Interviewer: The target is glutathione-dependent formaldehyde-activating GFA from Alphaproteobacteria, possibly just one domain of it.

Its sequence is MYETITGTENKYFDGGCHCGAVRFRLIGPLTPLLICHCDDCRRISGTSWAATSVPDHCFKITSSSDALRWYDSSSWAKRGFCNVCGSCMFYSMNGEGRISIAPGVLDDNDMLRVRGQIFAISHPLWCKPDPDVPHLDDFFKP

The starting design, a 65-residue minibinder, is NAYRERLIRFHLRMIPEVARGIRSGTTSKRDAMHQLGMYYTRAVELGDEETMRAARAVMREVLSR

Computed backbone of the complex, before any changes:
């Protein structure tokens, strides 16, 4: 069942990096946040990495600068960041047609709620998963 | 909904590719588990039980190797 945040349908959500060189707009609905505790997210962002997501056609770069860069973090995924200020903003699985956006780069993010956590077993001792947030990565259940 | 069906087809197509990569040695266990975990997560978001089962089956194969 495809889950989205109630009240975000057909609304615009603007955002950008810390320095303003990268600006973008999302068209809702937005998905609830997932928090990723994997090693890759930690290395890229410095801590766990939260994201909402939209289809590619609901995402538009609105700035005119060429500050947005994409880092191929694996053969199947890439990460978008600002090459001026370093803001780690986007994640995309190659060929999927969706983009994930860190909530901290949205101008208004108070409507966002955490749905769950993934790769929580990989967390370091200093970054404990919230025990009240469901783990969505139950890969080993019979 | 055509968008949902396209996304499901993409995930279902990619899962066997990960299996082929691990069997041929072109994909590490760590990378395979990460990629499958992301497809599984998307399937949970979509309520797509078939893709969830397919991803989990390949994960079990990866972990058994």
């Amino acid at each position: 069942m495809y889950e989205t945040i109630t009240g975000t349908e057909n609304k615009y959500f603007d955002g950008g990096c810390h320095c303003g060189a990268v600006r973008f707009r999302l068209i809702g609905p937005l998905t609830p946040l997932l928090i990723c505790h994997c090693d890759d997210c930690r290395r890229i962002s410095g801590t766990s990495w939260a994201a909402t997501s939209v289809p590619d056609h609901c995402f538009k770069i609105t700035s005119s600068s060429d500050a947005l860069r994409w880092y191929d973090s694996s053969s199947w995924a890439k990460r978008g960041f600002c090459n001026v200020c370093g803001s780690c903003m986007f994640y995309s699985m190659n060929g999927e047609g969706r983009i994930s956006i860190a909530p901290g780069v949205l101008d208004d993010n108070d409507m966002l709620r955490v749905r769950g956590q993934i790769f929580a077993i990989s967390h370091p001792l200093w970054c404990k998963p919230d025990p009240d947030v469901p783990h969505l990565d139950d890969f080993f259940k019979p | 909904n055509a968008y949902r069906e396209r996304l499901i087809r993409f995930h279902l197509r990619m899962i066997p590719e990960v299996a082929r990569g691990i069997r041929s040695g072109t994909t590490s266990k760590r990378d395979a588990m990460h990629q499958l975990g992301m497809y599984y997560t998307r399937a949970v978001e979509l309520g797509d039980e078939e893709t969830m089962r397919a991803a989990r089956a390949v994960m079990r194969e990866v972990l058994s190797r």

What is the site like?

Designer: Target W76, M93, I118 and F119 form a largely hydrophobic patch beside D40, and the binder's second helix lies across it. The first helix meets the target loop around E96, and the third meets the tail at F139 and F140. All the structures and changes in binding here are computed, not measured.

Interviewer: Take the binder replacements Y3→H, F10→Y, Q35→E and R60→K. Y3 touches target P55 and R98, F10 touches G95 and E96, Q35 touches W76, and R60 has no steady partner. Is this bad news for binding?

Designer: Yes, predicted binding is much weaker. The old contacts persist and Y10 adds a hydrogen bond to the target's N94 backbone, but binder D31 loses its bond to W76. That hardly explains so large a drop.

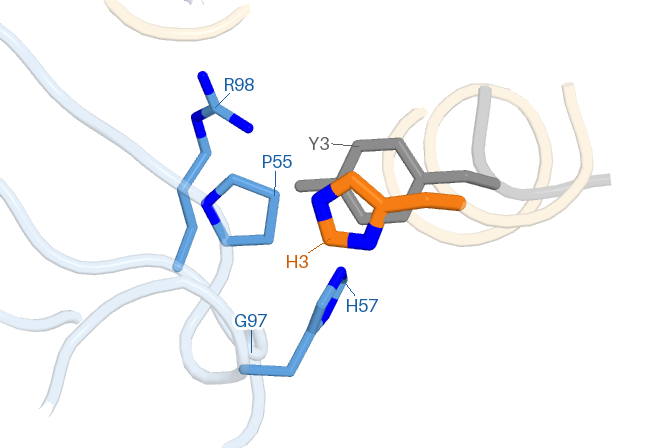
Y3→H near target P55, H57 and R98, with the old side chain gray, the new one orange and target residues blue. Each close-up shows one of several predicted models, with close polar atoms joined by dashes; the description keeps to bonds found in a majority of the models.

Interviewer: Imagine L7→G, F10→N, Q35→L and R42→L instead. L7 lies against target E96 and R98, while R42 touches M93, salt-bridges to E96 and hydrogen-bonds to S100. How would affinity compare?

Designer: It is predicted to be far lower, with no reliable placement of the binder. Glycine can destabilize a helix and leucine cannot form a salt bridge, but no single replacement can be blamed.

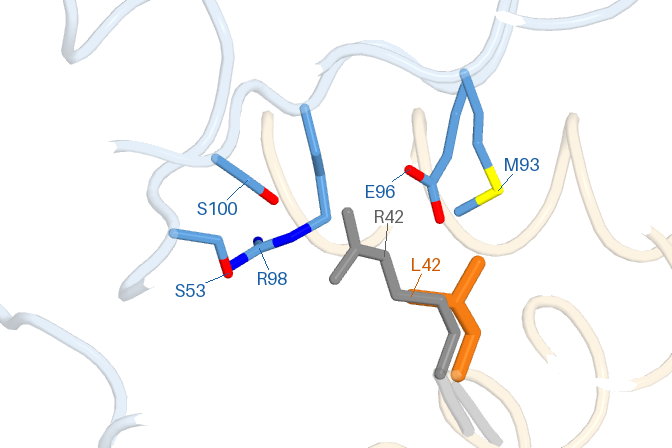
R42→L, overlaid on the earlier pose, near target M93, E96, R98 and S100.

Interviewer: Binder Y40 hydrogen-bonds to target D138 and rests against F139. Does Y40→E loosen the hold?

Designer: No, the predicted hold is firmer, and this becomes the working design. E40 touches D137 and bonds to the D138 backbone despite the neighboring negative charge. Binder M38, V44 and R60 gain contact with target F119, L136 and F139 respectively, while L63 leaves F140. The smaller side chain may let the target's tail settle better.

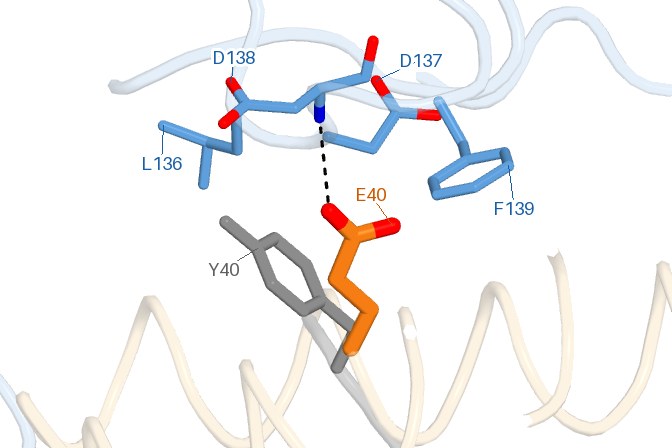
Y40→E beside target L136, D137, D138 and F139.

Interviewer: In that design, R6 has no steady partner, L7 touches target Y2 and R98, R56 touches D138 and F139, and R60 touches F139. How do R6→Y, L7→E, R56→H and R60→H affect the favorability of binding?

Designer: It goes up in the prediction, so all four are carried forward. Both histidines touch F139, while Y6 and E7 make no steady contact. Binder R42 bonds to target S100 and H11 leans on E96, though Y3 loses its bond to R98. The credit cannot be divided among the replacements.

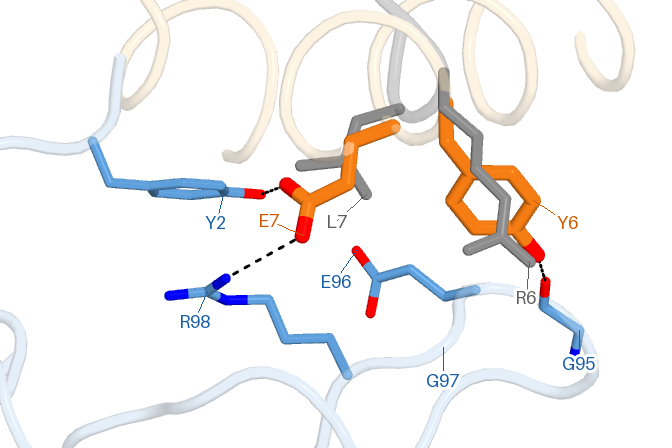
L7→E and R6→Y near target Y2, G95, E96 and R98.

Interviewer: Next are E7→M, F10→R, H56→M and M59→K. F10 sits on the target loop, H56 on F139, and M59 on F139 and F140. Does binding suffer?

Designer: Yes, badly, by prediction, and the binder shifts. M7 reaches target E96 and R98, R10 bonds to the loop backbone, and K59 salt-bridges to D137. But positions 56 and 59 leave the phenylalanines, and binder M33 and M38 lose F140 and F119. The new polar bonds seem a poor trade for hydrophobic contact.

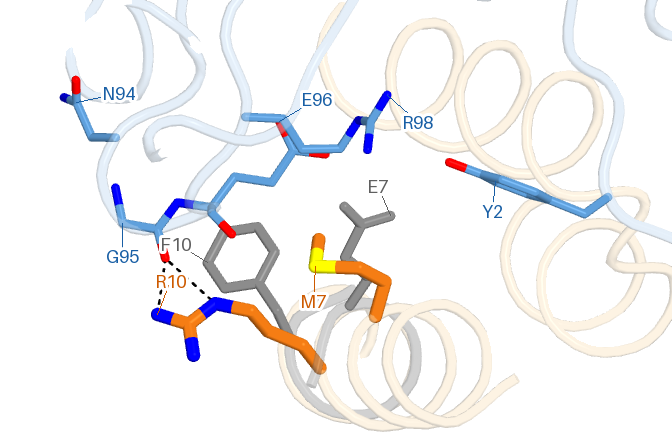
F10→R and E7→M near target N94, G95, E96 and R98.

Interviewer: Binder M38 nestles among target W76, M93, I118 and F119. How would a variant with only M38→V compare?

Designer: Its computed affinity is far lower, and it finds no dependable binding position. Short, branched valine probably cannot fill the space that methionine reaches.

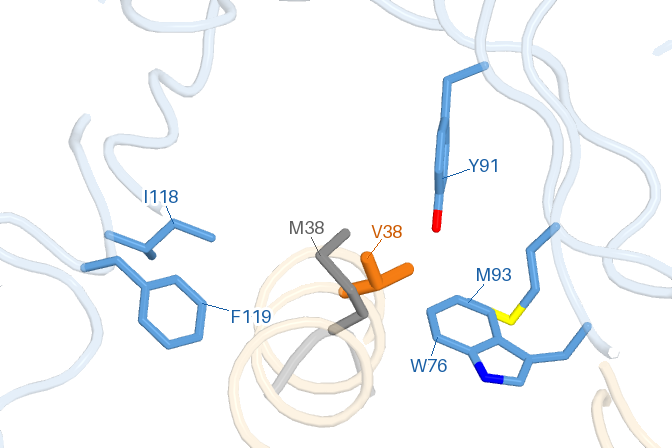
M38→V among target W76, Y91, M93, I118 and F119.

Interviewer: Do R4→K, Y6→L, E7→R and M33→Q reduce the hold? R4 grazes target M1, Y6 and E7 have no steady partners, and M33 lies against F140.

Designer: Yes, the modelled hold is greatly reduced. K4, L6 and R7 make no steady contact, Q33 only brushes target F119, and binder H60 loses F139. Poorer contact with the tail's aromatic rings is a plausible contributor.

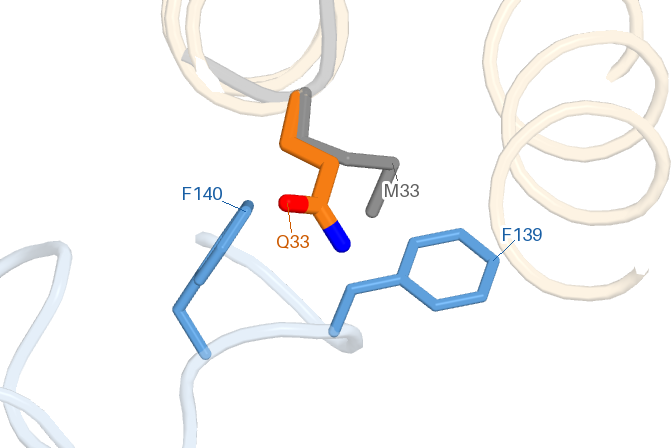
M33→Q near target F139 and F140.

Interviewer: Binder F10 still rests against target G95 and E96. What does F10→W alone do to the favorability of binding?

Designer: Predicted favorability falls steeply, and the binder's placement becomes uncertain. Tryptophan's larger ring may fit this loop less well, so being aromatic is apparently not enough.

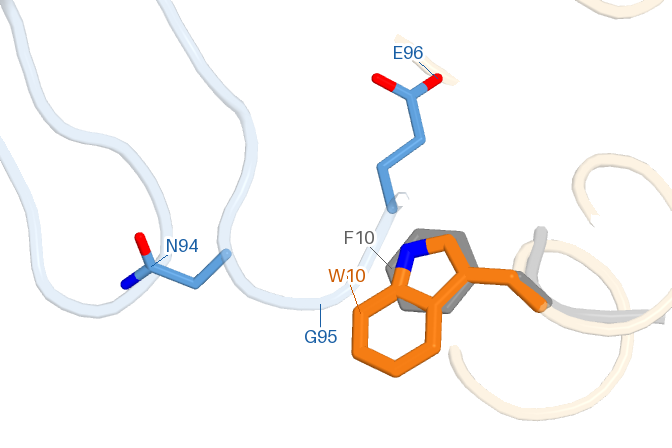
F10→W, overlaid on the earlier pose, beside target N94, G95 and E96.

Interviewer: Consider E7→K, F10→E, R30→L and L46→H. Binder R30 salt-bridges to target D40, and L46 touches M1 and Y2. Are these harmful?

Designer: Yes, predicted binding is much worse, with no trustworthy arrangement of the complex. Losing the salt bridge could matter, as could placing a glutamate beside target E96, but this variant cannot separate them.

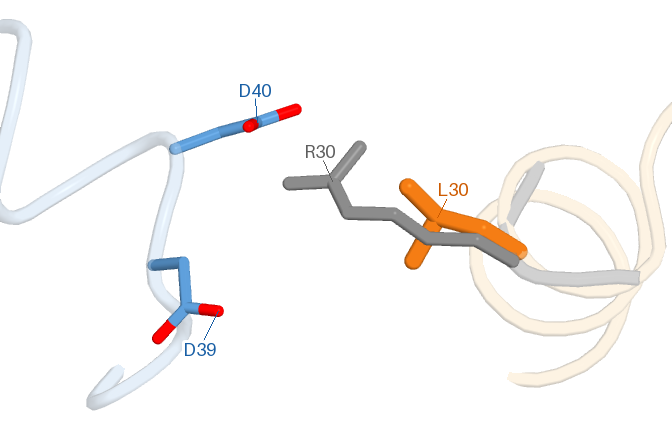
R30→L, overlaid on the earlier pose, near target D39 and D40.

Interviewer: Suppose we take Y6→F, F10→W, M33→L and R42→A. M33 touches target F140, and R42 engages Y2, M93, E96 and S100. Where does affinity land?

Designer: Far below the working design's in the prediction, and no clear binding mode emerges. Alanine gives up arginine's reach and charge, but F10→W is damaging by itself, so this says little about position 42.

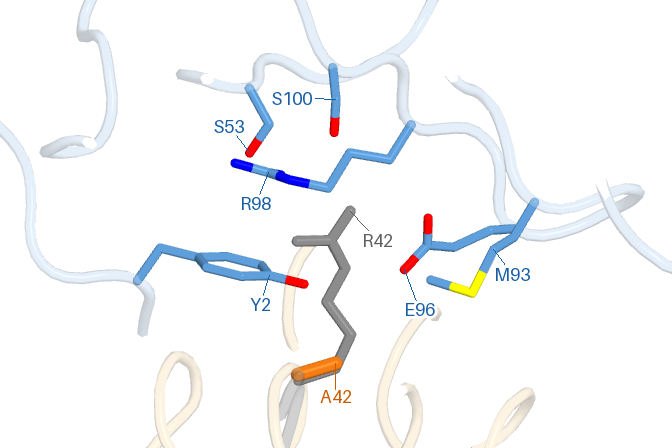
R42→A, overlaid on the earlier pose, near target Y2, M93, E96 and S100.

Interviewer: Binder G37 only skims target F119 and F140. Does G37→D weaken the grip?

Designer: Yes, the predicted grip is far weaker, and the binder has no well-defined seat. Aspartate probably pushes bulk and charge into a tight, hydrophobic gap. A residue with little contact can matter for the room it leaves.

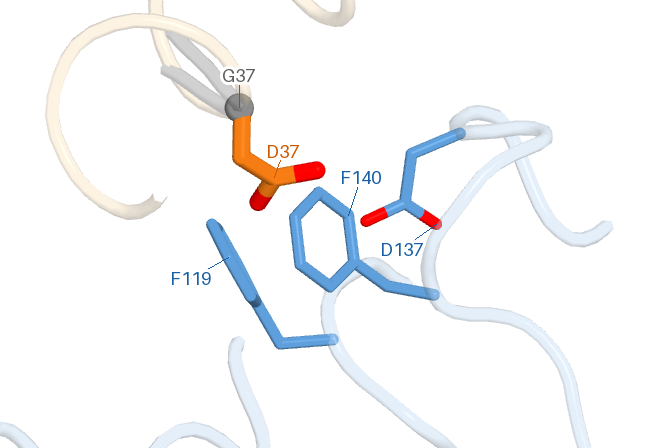
G37→D, overlaid on the earlier pose, near target F119, D137 and F140.

Interviewer: What about R4→N, H34→M, Q35→M and R42→Q? Binder H34 hydrogen-bonds to target D40 and touches W76 and F119, Q35 touches W76, and R42 pairs with E96. How does favorability respond?

Designer: The computed favorability drops sharply, and the complex cannot be modelled with confidence. Methionine lacks histidine's hydrogen-bond donor and glutamine lacks arginine's charge, so the loss of links to D40 and E96 may contribute.

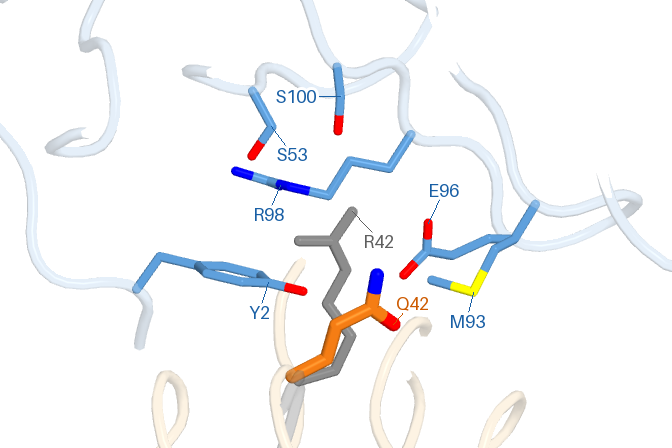
R42→Q, overlaid on the earlier pose, near target Y2, M93, E96 and S100.

Interviewer: Binder E45 lies against target Y2 and L34. Is E45→L bad for binding?

Designer: It is predicted to be neither good nor bad, so the working design stays. L45 keeps those neighbors and adds L136, and binder E7 reaches target R98. Meanwhile binder R42 loses its S100 bond and L46 leaves M1. The gains and losses may cancel.

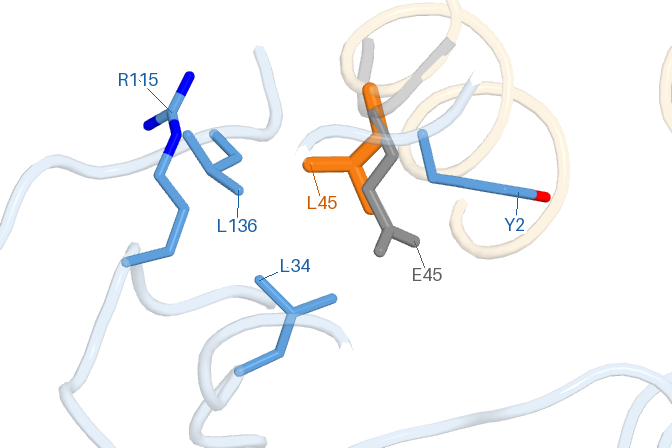
E45→L near target Y2, L34 and L136.

Interviewer: Binder Y6 has no steady target contact. How would affinity compare with Y6→W as the only difference?

Designer: Predicted affinity is much lower. W6 just grazes target E96, and binder M59 loses F140 on the other side of the interface. These small changes don't account for the size of the loss.

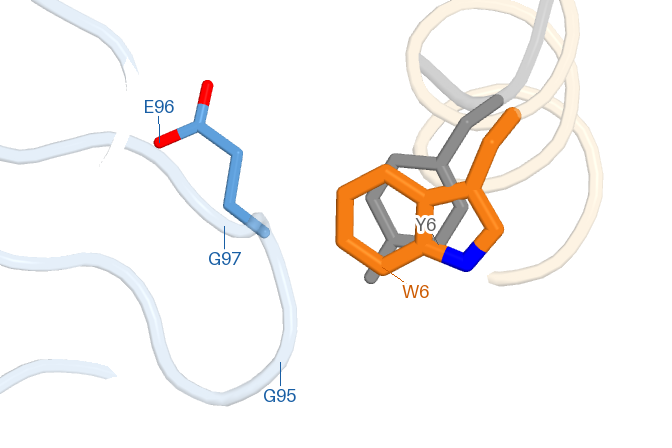
Y6→W near target G95, E96 and G97.

Interviewer: Now E7→L, F10→W, Q35→R and E40→Y. F10 and Q35 touch the target loop and W76 respectively, and E40 meets D137 and the D138 backbone. Is the hold reduced?

Designer: Yes, greatly, in the prediction. L7 touches target R98, W10 bonds to the G95 backbone, R35 stays on W76, and Y40 meets L136 and F139. However, binder H34 loses F119, and R42 and E45 lose Y2. The result fits the earlier preferences for F10 and E40, without isolating either.

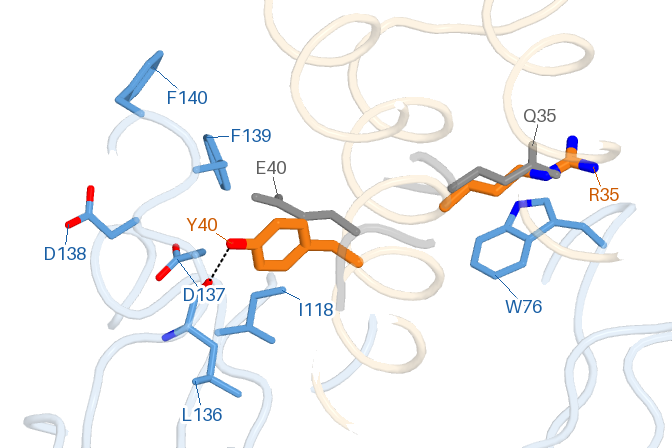
E40→Y and Q35→R with target W76 and the tail from L136 to F140.

Interviewer: Back to binder M38, among target W76, M93, I118 and F119. How does M38→Y affect favorability?

Designer: Predicted favorability goes far down, with no convincing way to dock. Since both a smaller and a bulkier residue fare poorly, the patch seems to suit methionine's long, flexible shape.

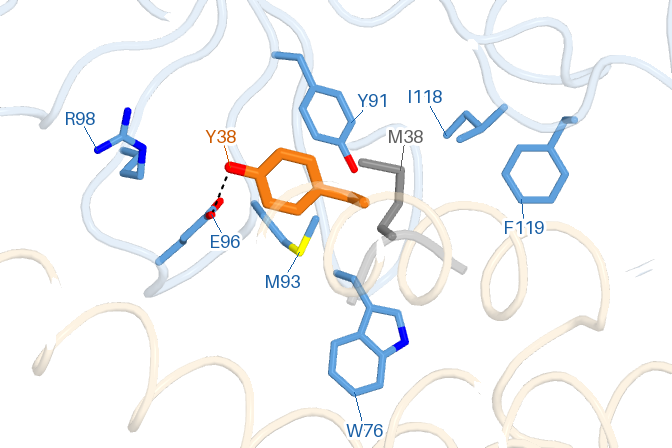
M38→Y among target W76, Y91, M93, I118 and F119.

Interviewer: And is E45→Q bad news, given that E45 touches target Y2 and L34?

Designer: No, predicted binding improves, and the replacement is kept. Q45 holds the same neighbors, binder E7 reaches target R98 and F10 reaches N94, while R42 loses its S100 bond. Leucine also removes the charge without any gain, so the benefit may come from being neutral while keeping glutamate's shape and polarity.

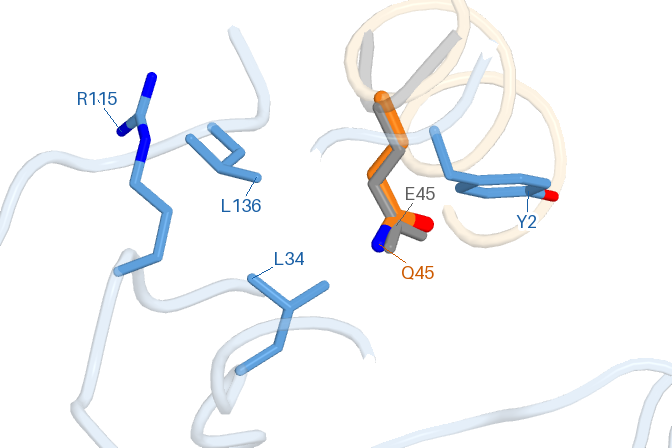
E45→Q near target Y2, L34 and L136.

Interviewer: Which design is best overall?

Designer: That last variant, which carries R6→Y, L7→E, Y40→E, E45→Q, R56→H and R60→H. It is predicted to bind far better than the start, with a confidently modelled interface. In that final model, Y6 also bonds to the target's G95 backbone and E7 salt-bridges to R98.

Its sequence is NAYREYEIRFHLRMIPEVARGIRSGTTSKRDAMHQLGMYETRAVQLGDEETMRAAHAVMHEVLSR

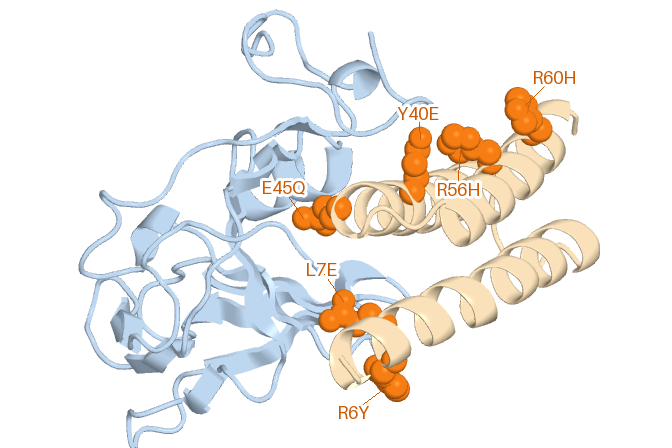
The final complex, with the target pale blue, the binder pale orange and side chains that differ from the start as orange spheres.

Interviewer: So what does this target want from a binder?

Designer: The predictions favor flexible methionine at binder position 38, against target W76 and M93, with glycine leaving room at 37. Near the target's G95 and E96, they favor phenylalanine at 10 and tyrosine at 6. They prefer glutamate to tyrosine at 40, beside the tail's backbone, and neutral, polar glutamine at 45.

With less certainty, because these positions change only in groups, they favor binder R30 and H34 facing target D40, R42 facing E96, and M33, H56, M59 and H60 against F139 and F140. They argue against tryptophan at 6 or 10, aspartate at 37, valine or tyrosine at 38, and trading hydrophobic contact with the tail for extra polar bonds.